A site that mixes acidic and aliphatic side chains poses a double problem for a binder, which must cover the nonpolar groups without depriving the neighbouring carboxylates of water or a polar partner. Such a site lies at the end of a helix and along the C-terminal loop of the target studied here, an XRE-family transcriptional regulator from Bacillota. All structures and effects on binding were computed predictions, presumably reasonable but never measured.

The target sequence, possibly a single domain of the protein, was: MSSTNYDTAKIKLERARQGKSIVQLAEEANLSPKTVIRIEHNKVIPRPQTVGKIAAALGKDIEEFIILETD

The starting binder was a nanobody of 126 residues: AVQLQASGGGFVQPGGSLRLSCAASGFTVSLGTMGWFRQAPGKEREFVSAIRGTDGTTYYADSVKGRFTISRDNSKNTVYLQMNSLRAEDTATYYCARTKRLLVINPDEEAEYAVWGQGTQVTVSS

Backbone model:
Amino acid sequence: MSSTNYDTAKIKLERARQGKSIVQLAEEANLSPKTVIRIEHNKVIPRPQTVGKIAAALGKDIEEFIILETD
Amino acid sequence: AVQLQASGGGFVQPGGSLRLSCAASGFTVSLGTMGWFRQAPGKEREFVSAIRGTDGTTYYADSVKGRFTISRDNSKNTVYLQMNSLRAEDTATYYCARTKRLLVINPDEEAEYAVWGQGTQVTVSS
Repeated sequence: MSSTNYDTAKIKLERARQGKSIVQLAEEANLSPKTVIRIEHNKVIPRPQTVGKIAAALGKDIEEFIILETD
Repeated sequence: AVQLQASGGGFVQPGGSLRLSCAASGFTVSLGTMGWFRQAPGKEREFVSAIRGTDGTTYYADSVKGRFTISRDNSKNTVYLQMNSLRAEDTATYYCARTKRLLVINPDEEAEYAVWGQGTQVTVSS
């Protein structure tokens, strides 16, 4: 199984569209703000559960953030 | 490598039928959304149909609803487009494609697609 790629730019954009700060998203997702920052800046490959918490806090399905392999 | 191969095009008279195939390699057609687009000479490429891999939800452009049916066969890793009641205006090169993300809300948006097959020509003429 290849490691899963997440569309962290889409995560950041969706948070911004909803008018949420990083701190607000982190609180709603039950994550530290540092974790959200690292994910949005591609500093870590997050666990699927972590992305799932972010997606739920944004009212989205995790699948909307999964980028499929193209080669 | 991730690849798509469209086939099944040909010449057909108005009112006829064709079935297009899009064979995938390097990924399973149950991943992402598979779509069909078409481009007639001098026109922009336009959305025809799509099928979401995970749950099989289907989408159609208004111009083909009731005439075209998209389906898939997971055992052959292939998506099909059954085209019935063909009209001259259906003449185009038909392309299959797969979205860049696993779930896409707007499968009719060309920009959502990242893997493209080579086209297959469909010509509808008397």

Residues are numbered sequentially along each chain, without an antibody numbering scheme. In the starting model, the binder's CDR3 loop ran alongside the target, with Lys100, Leu102 and Leu103 forming backbone hydrogen bonds to the target's Leu68, Ile66 and Glu63, respectively. Each step made one replacement in the parent sequence, meaning the best design up to that point.

With Arg101→Ile in CDR3, the parent sequence was predicted to remain the better binder. Arg101 had formed a salt bridge with the target's Asp7 and rested against its Ile66 and its like-charged Lys10. The variant could not be placed reliably on the target, so the loss of the salt bridge was only a possible explanation in this background.

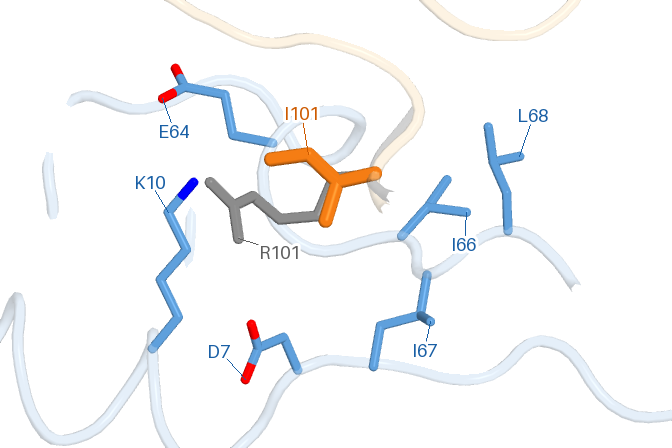
Arg101→Ile, with the old side chain in gray, the new one in orange and target residues, including Asp7, Lys10 and Ile66, in blue. These views use one predicted model apiece and draw its polar contacts as dashes; the text counts only contacts that most of the models share.

The Ile105→Arg variant, also in CDR3, was modelled as a stronger binder than the parent sequence and was carried forward. Both side chains lay against the target's Glu64, while the binder's Arg101 gained packing against the target's Asp7. No salt bridge from Arg105 appeared at this step, but a positive charge plausibly suited the acidic surroundings better than a hydrocarbon did.

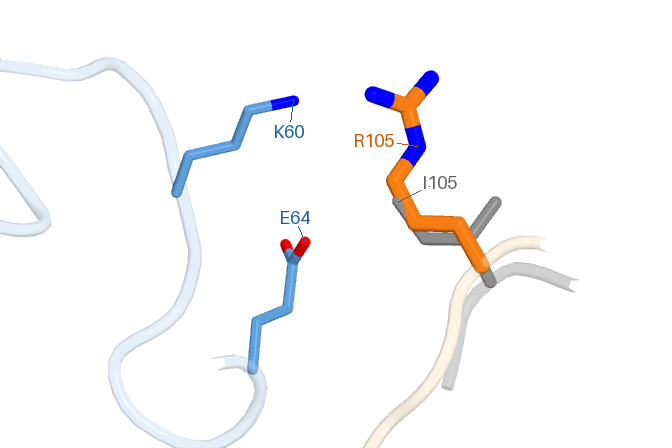
Ile105→Arg beside the target's Lys60 and Glu64.

For Gly32→Ala in CDR1, the prediction was that binding fell. Gly32 had only grazed the target's Leu68, and the variant gave no dependable model of the complex. The added methyl group may have crowded its neighbours or disturbed a backbone conformation suited to glycine, although the contacts did not establish either.

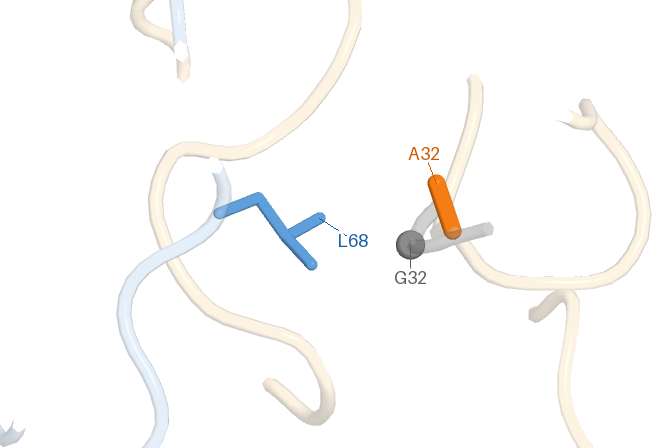
Gly32→Ala near the target's Leu68.

The CDR3 replacement Leu102→Ile made for a worse predicted binder. Both isomers packed against the target's Glu63, Ile66 and Leu68 and kept the backbone hydrogen bond to Ile66, so the contacts did not explain the difference. Moving the branch point next to the backbone may have given a poorer fit against the same residues.

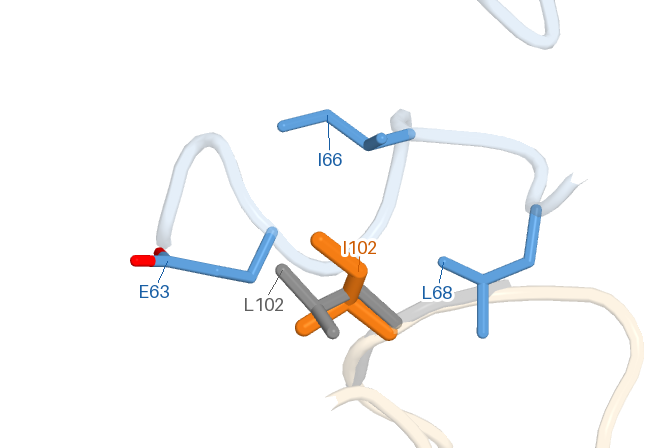
Leu102→Ile among the target's Glu63, Ile66 and Leu68.

With Leu31→Glu in CDR1, the variant was expected to match the parent sequence, which was retained. Leu31 had packed against the target's Leu68 in the starting model but by now only brushed it, as did the glutamate. Tolerance of so different a side chain suggested that this position lay at the margin of the interface.

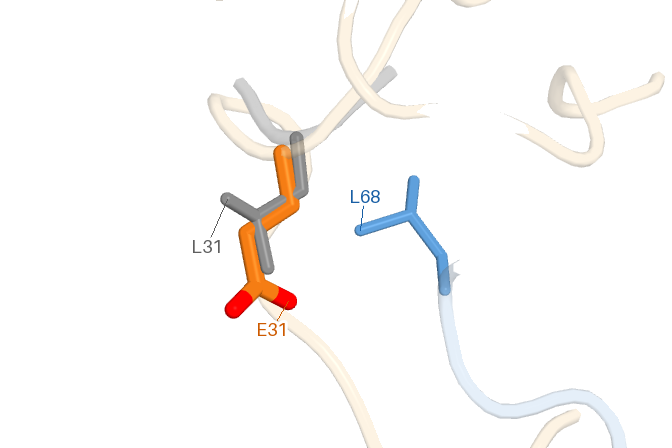
Leu31→Glu near the target's Leu68.

The Leu102→Phe variant, set against the parent sequence, was computed to bind more weakly. The ring met the same target residues as leucine, namely Glu63, Ile66 and Leu68, and the backbone hydrogen bond persisted. Again the contacts gave no reason, but together with the isoleucine result this implied that shape mattered here as well as hydrophobicity.

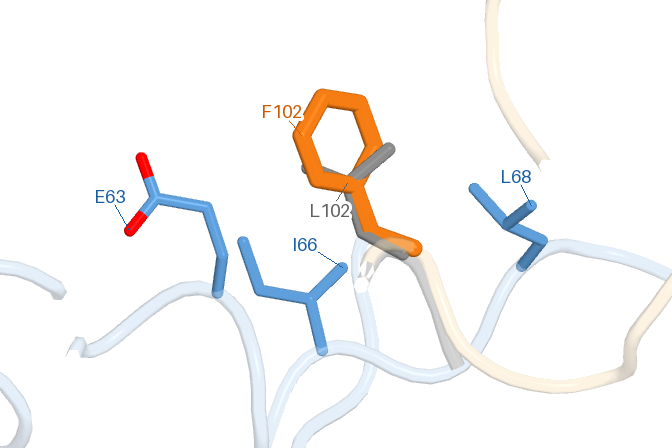
Leu102→Phe with the target's Glu63, Ile66 and Leu68.

For Arg98→Tyr, at the base of CDR3, predicted binding dropped sharply. Arg98 had lain against the target's Leu68 and donated a hydrogen bond to the backbone of its Glu69, whereas the variant had no trustworthy bound arrangement. Tyrosine can also pack and donate a hydrogen bond, but its rigid ring probably could not reproduce the geometry of the flexible arginine.

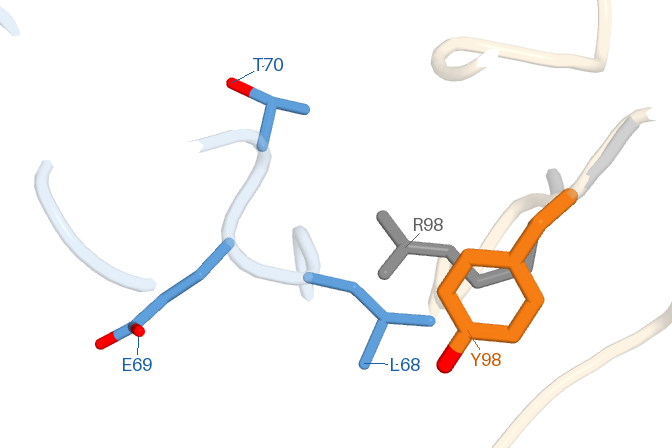
Arg98→Tyr superimposed on the parent's pose, with the target's Leu68, Glu69 and Thr70.

At the other end of CDR3, Val115→Ile made for a far worse binder in the prediction. Val115 had packed against the target's Thr70, and the variant's position on the target was left uncertain. So large a penalty for one extra carbon suggested that space was tight, either against the target or within the nanobody itself.

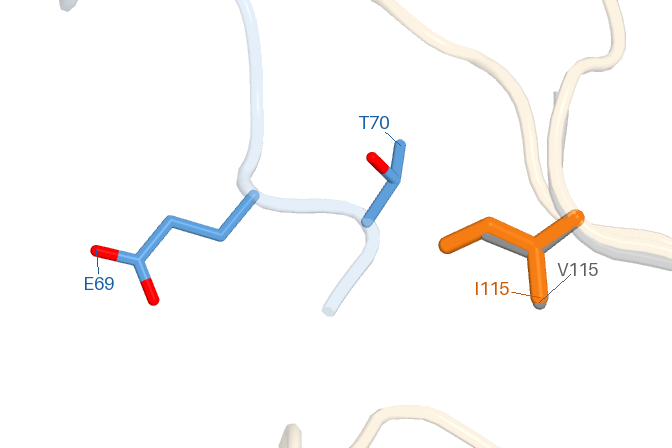
Val115→Ile laid onto the parent's pose, with the target's Glu69 and Thr70.

With Arg98→Glu, the parent sequence was predicted to be the better binder by a wide margin, and no reliable complex emerged for the variant. A carboxylate cannot donate the hydrogen bond that arginine had given to the backbone of the target's Glu69. It would also bring negative charge towards an acidic segment, which may have added to the cost.

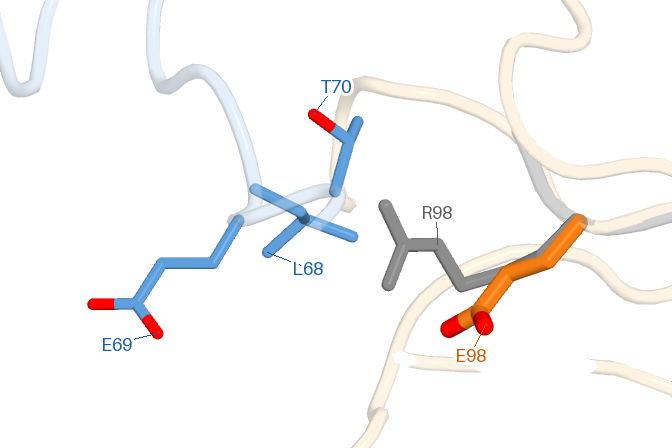
Arg98→Glu overlaid on the parent's pose, near the target's Leu68, Glu69 and Thr70.

The Arg101→Ile variant, now made in the parent sequence containing Arg105, was modelled as the stronger binder and was carried forward. It gave up the salt bridge to the target's Asp7 and a hydrogen bond to the backbone of its Glu64, but also removed the close approach of like charges at its Lys10. Isoleucine instead packed against the target's Asp7, Glu64, Ile66 and Ile67. The same replacement had been unfavourable in the first step, and the two backgrounds differed only at position 105. Arg105 may have supplied enough positive charge or anchoring for position 101 to exchange its polar interactions for packing.

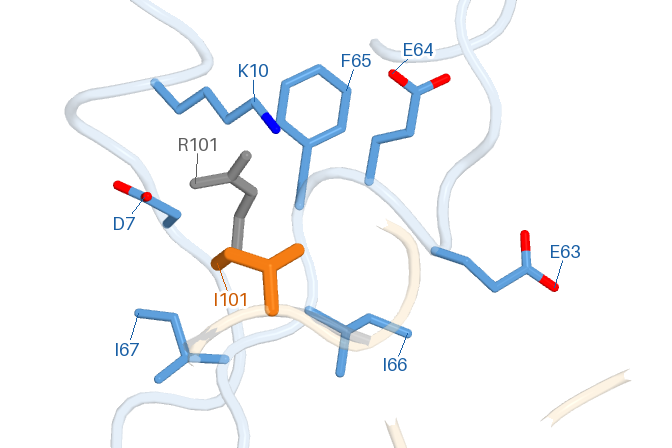
Arg101→Ile amid target residues including Asp7, Lys10, Glu64, Ile66 and Ile67.

For Arg98→Lys, computed binding fell steeply, and the variant could not be positioned with confidence. Because lysine preserved the charge, charge alone was evidently insufficient. The tyrosine, glutamate and lysine results together suggested that arginine's length and flat guanidinium group were needed to cover the target's Leu68 while reaching the backbone of its Glu69.

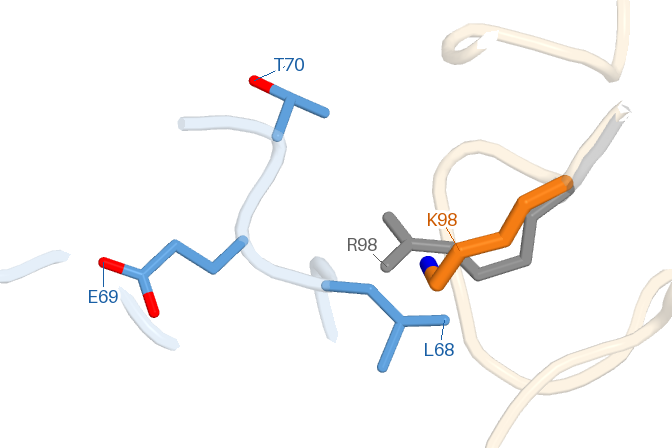
Arg98→Lys placed on the parent's pose, with the target's Leu68, Glu69 and Thr70.

Within CDR3, Lys100→Arg made for a better predicted binder, which became the parent sequence. The backbone hydrogen bond to the target's Leu68 remained, and the new side chain added a salt bridge to its Asp7. That aspartate thus regained the ionic partner it had lost with the binder's Arg101. The gain apparently outweighed the accompanying loss of packing between the binder's Ile101 and the target's Ile66.

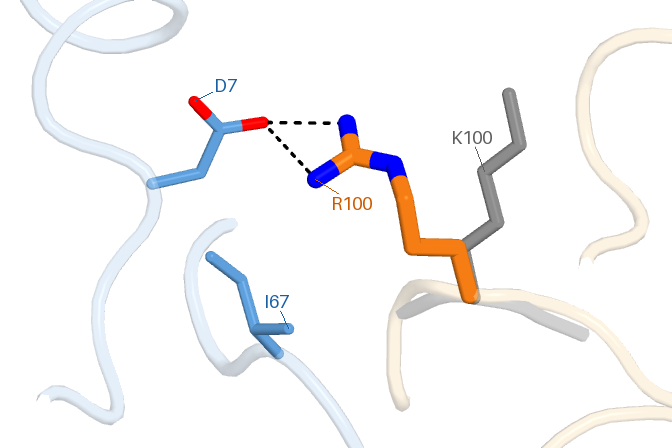
Lys100→Arg beside the target's Asp7 and Ile67.

With Arg105→Lys, the variant was expected to bind about as well as the parent sequence, and arginine was kept. By this stage Arg105 formed salt bridges with the target's Asp61 and Glu64 and packed against the latter. Lysine lost these contacts and sat near the target's like-charged Lys60, so the contacts did not account for the even outcome. General attraction to the acidic patch may have mattered more than any particular bridge, which would also fit the earlier gain over isoleucine.

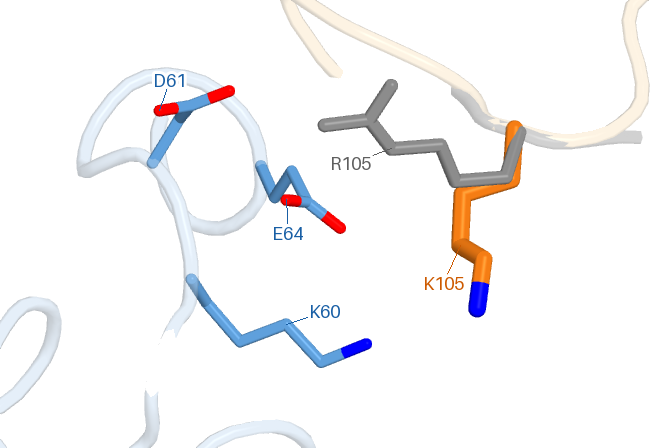
Arg105→Lys with the target's Lys60, Asp61 and Glu64.

The Ile101→Met variant was predicted to be a weaker binder than the parent sequence. Isoleucine had rested on the target's Glu64 and Ile67, whereas methionine met its Phe65, Ile66 and Ile67, and the binder's Arg100 also gained contact with that Ile67. The broader packing brought no net benefit, perhaps because contact with Glu64 was lost or because the flexible methionine cost more to immobilise.

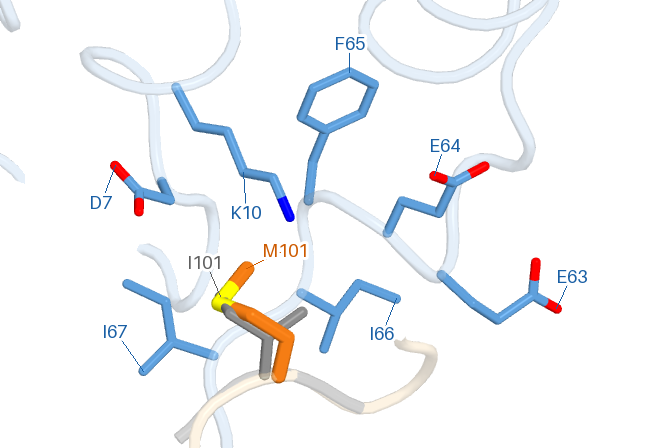
Ile101→Met among target residues including Glu64, Phe65, Ile66 and Ile67.

For Arg100→His, the prediction was a large decrease in binding. The backbone hydrogen bond to the target's Leu68 survived, but the salt bridge to its Asp7 did not. Histidine is shorter than both arginine and lysine and mostly uncharged at neutral pH, so it probably lacked both the reach for the bridge and the general attraction that lysine had offered.

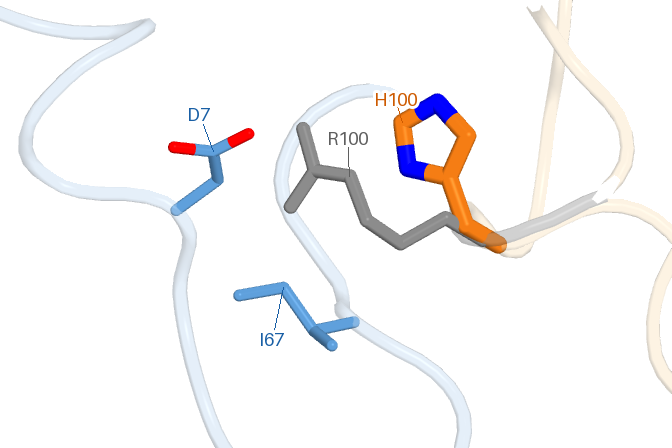
Arg100→His near the target's Asp7 and Ile67.

In CDR1, Leu31→Ile made for an essentially unchanged binder in the prediction and was not adopted. Isoleucine packed against the target's Leu68, which leucine had only skimmed, yet the closer contact gave no clear advantage. As with glutamate at this position, the side chain appeared to contribute little.

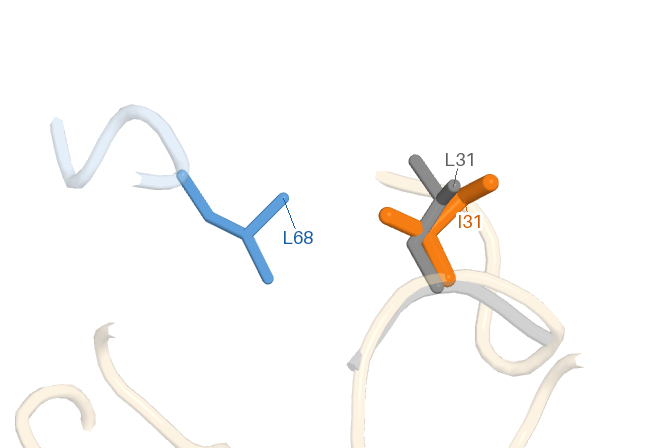
Leu31→Ile beside the target's Leu68.

The best design overall combined Ile105→Arg, Arg101→Ile and Lys100→Arg. It was predicted to bind far better than the starting nanobody, although its interface was modelled with only moderate confidence.

Its sequence was: AVQLQASGGGFVQPGGSLRLSCAASGFTVSLGTMGWFRQAPGKEREFVSAIRGTDGTTYYADSVKGRFTISRDNSKNTVYLQMNSLRAEDTATYYCARTRILLVRNPDEEAEYAVWGQGTQVTVSS

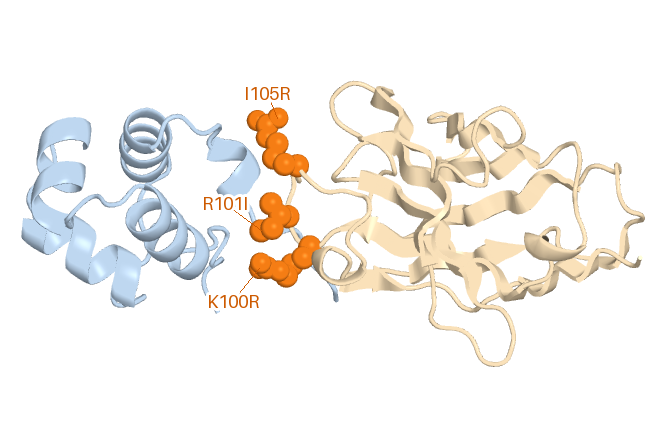
The whole final complex, with the target in pale blue, the binder in pale orange and the side chains that differ from the start as orange spheres.

Taken together, the predictions favoured a CDR3 that paired its backbone with the target's Glu63, Ile66 and Leu68 and presented aliphatic side chains flanked by positive ones. At the centre, the binder's Leu102 was preferred to isoleucine or phenylalanine. Ile101 was preferred to methionine, and to arginine only once Arg105 was present. On the flanks, the models favoured Arg98 for the target's Leu68 and Glu69 backbone, Arg100 for its Asp7, and either arginine or lysine at position 105 near its Asp61 and Glu64. The binder's Leu103 lay against the target's Asp61, Glu63 and Glu64, and framework Val2 against its Thr70 and Asp71, although neither was varied.

Binder position 31 tolerated both an acidic and an aliphatic replacement, whereas the predictions argued against enlarging Gly32. The largest expected losses, and hence the changes most worth avoiding, came from enlarging Val115 to isoleucine, placing histidine at position 100, or replacing Arg98, even with a residue of the same charge.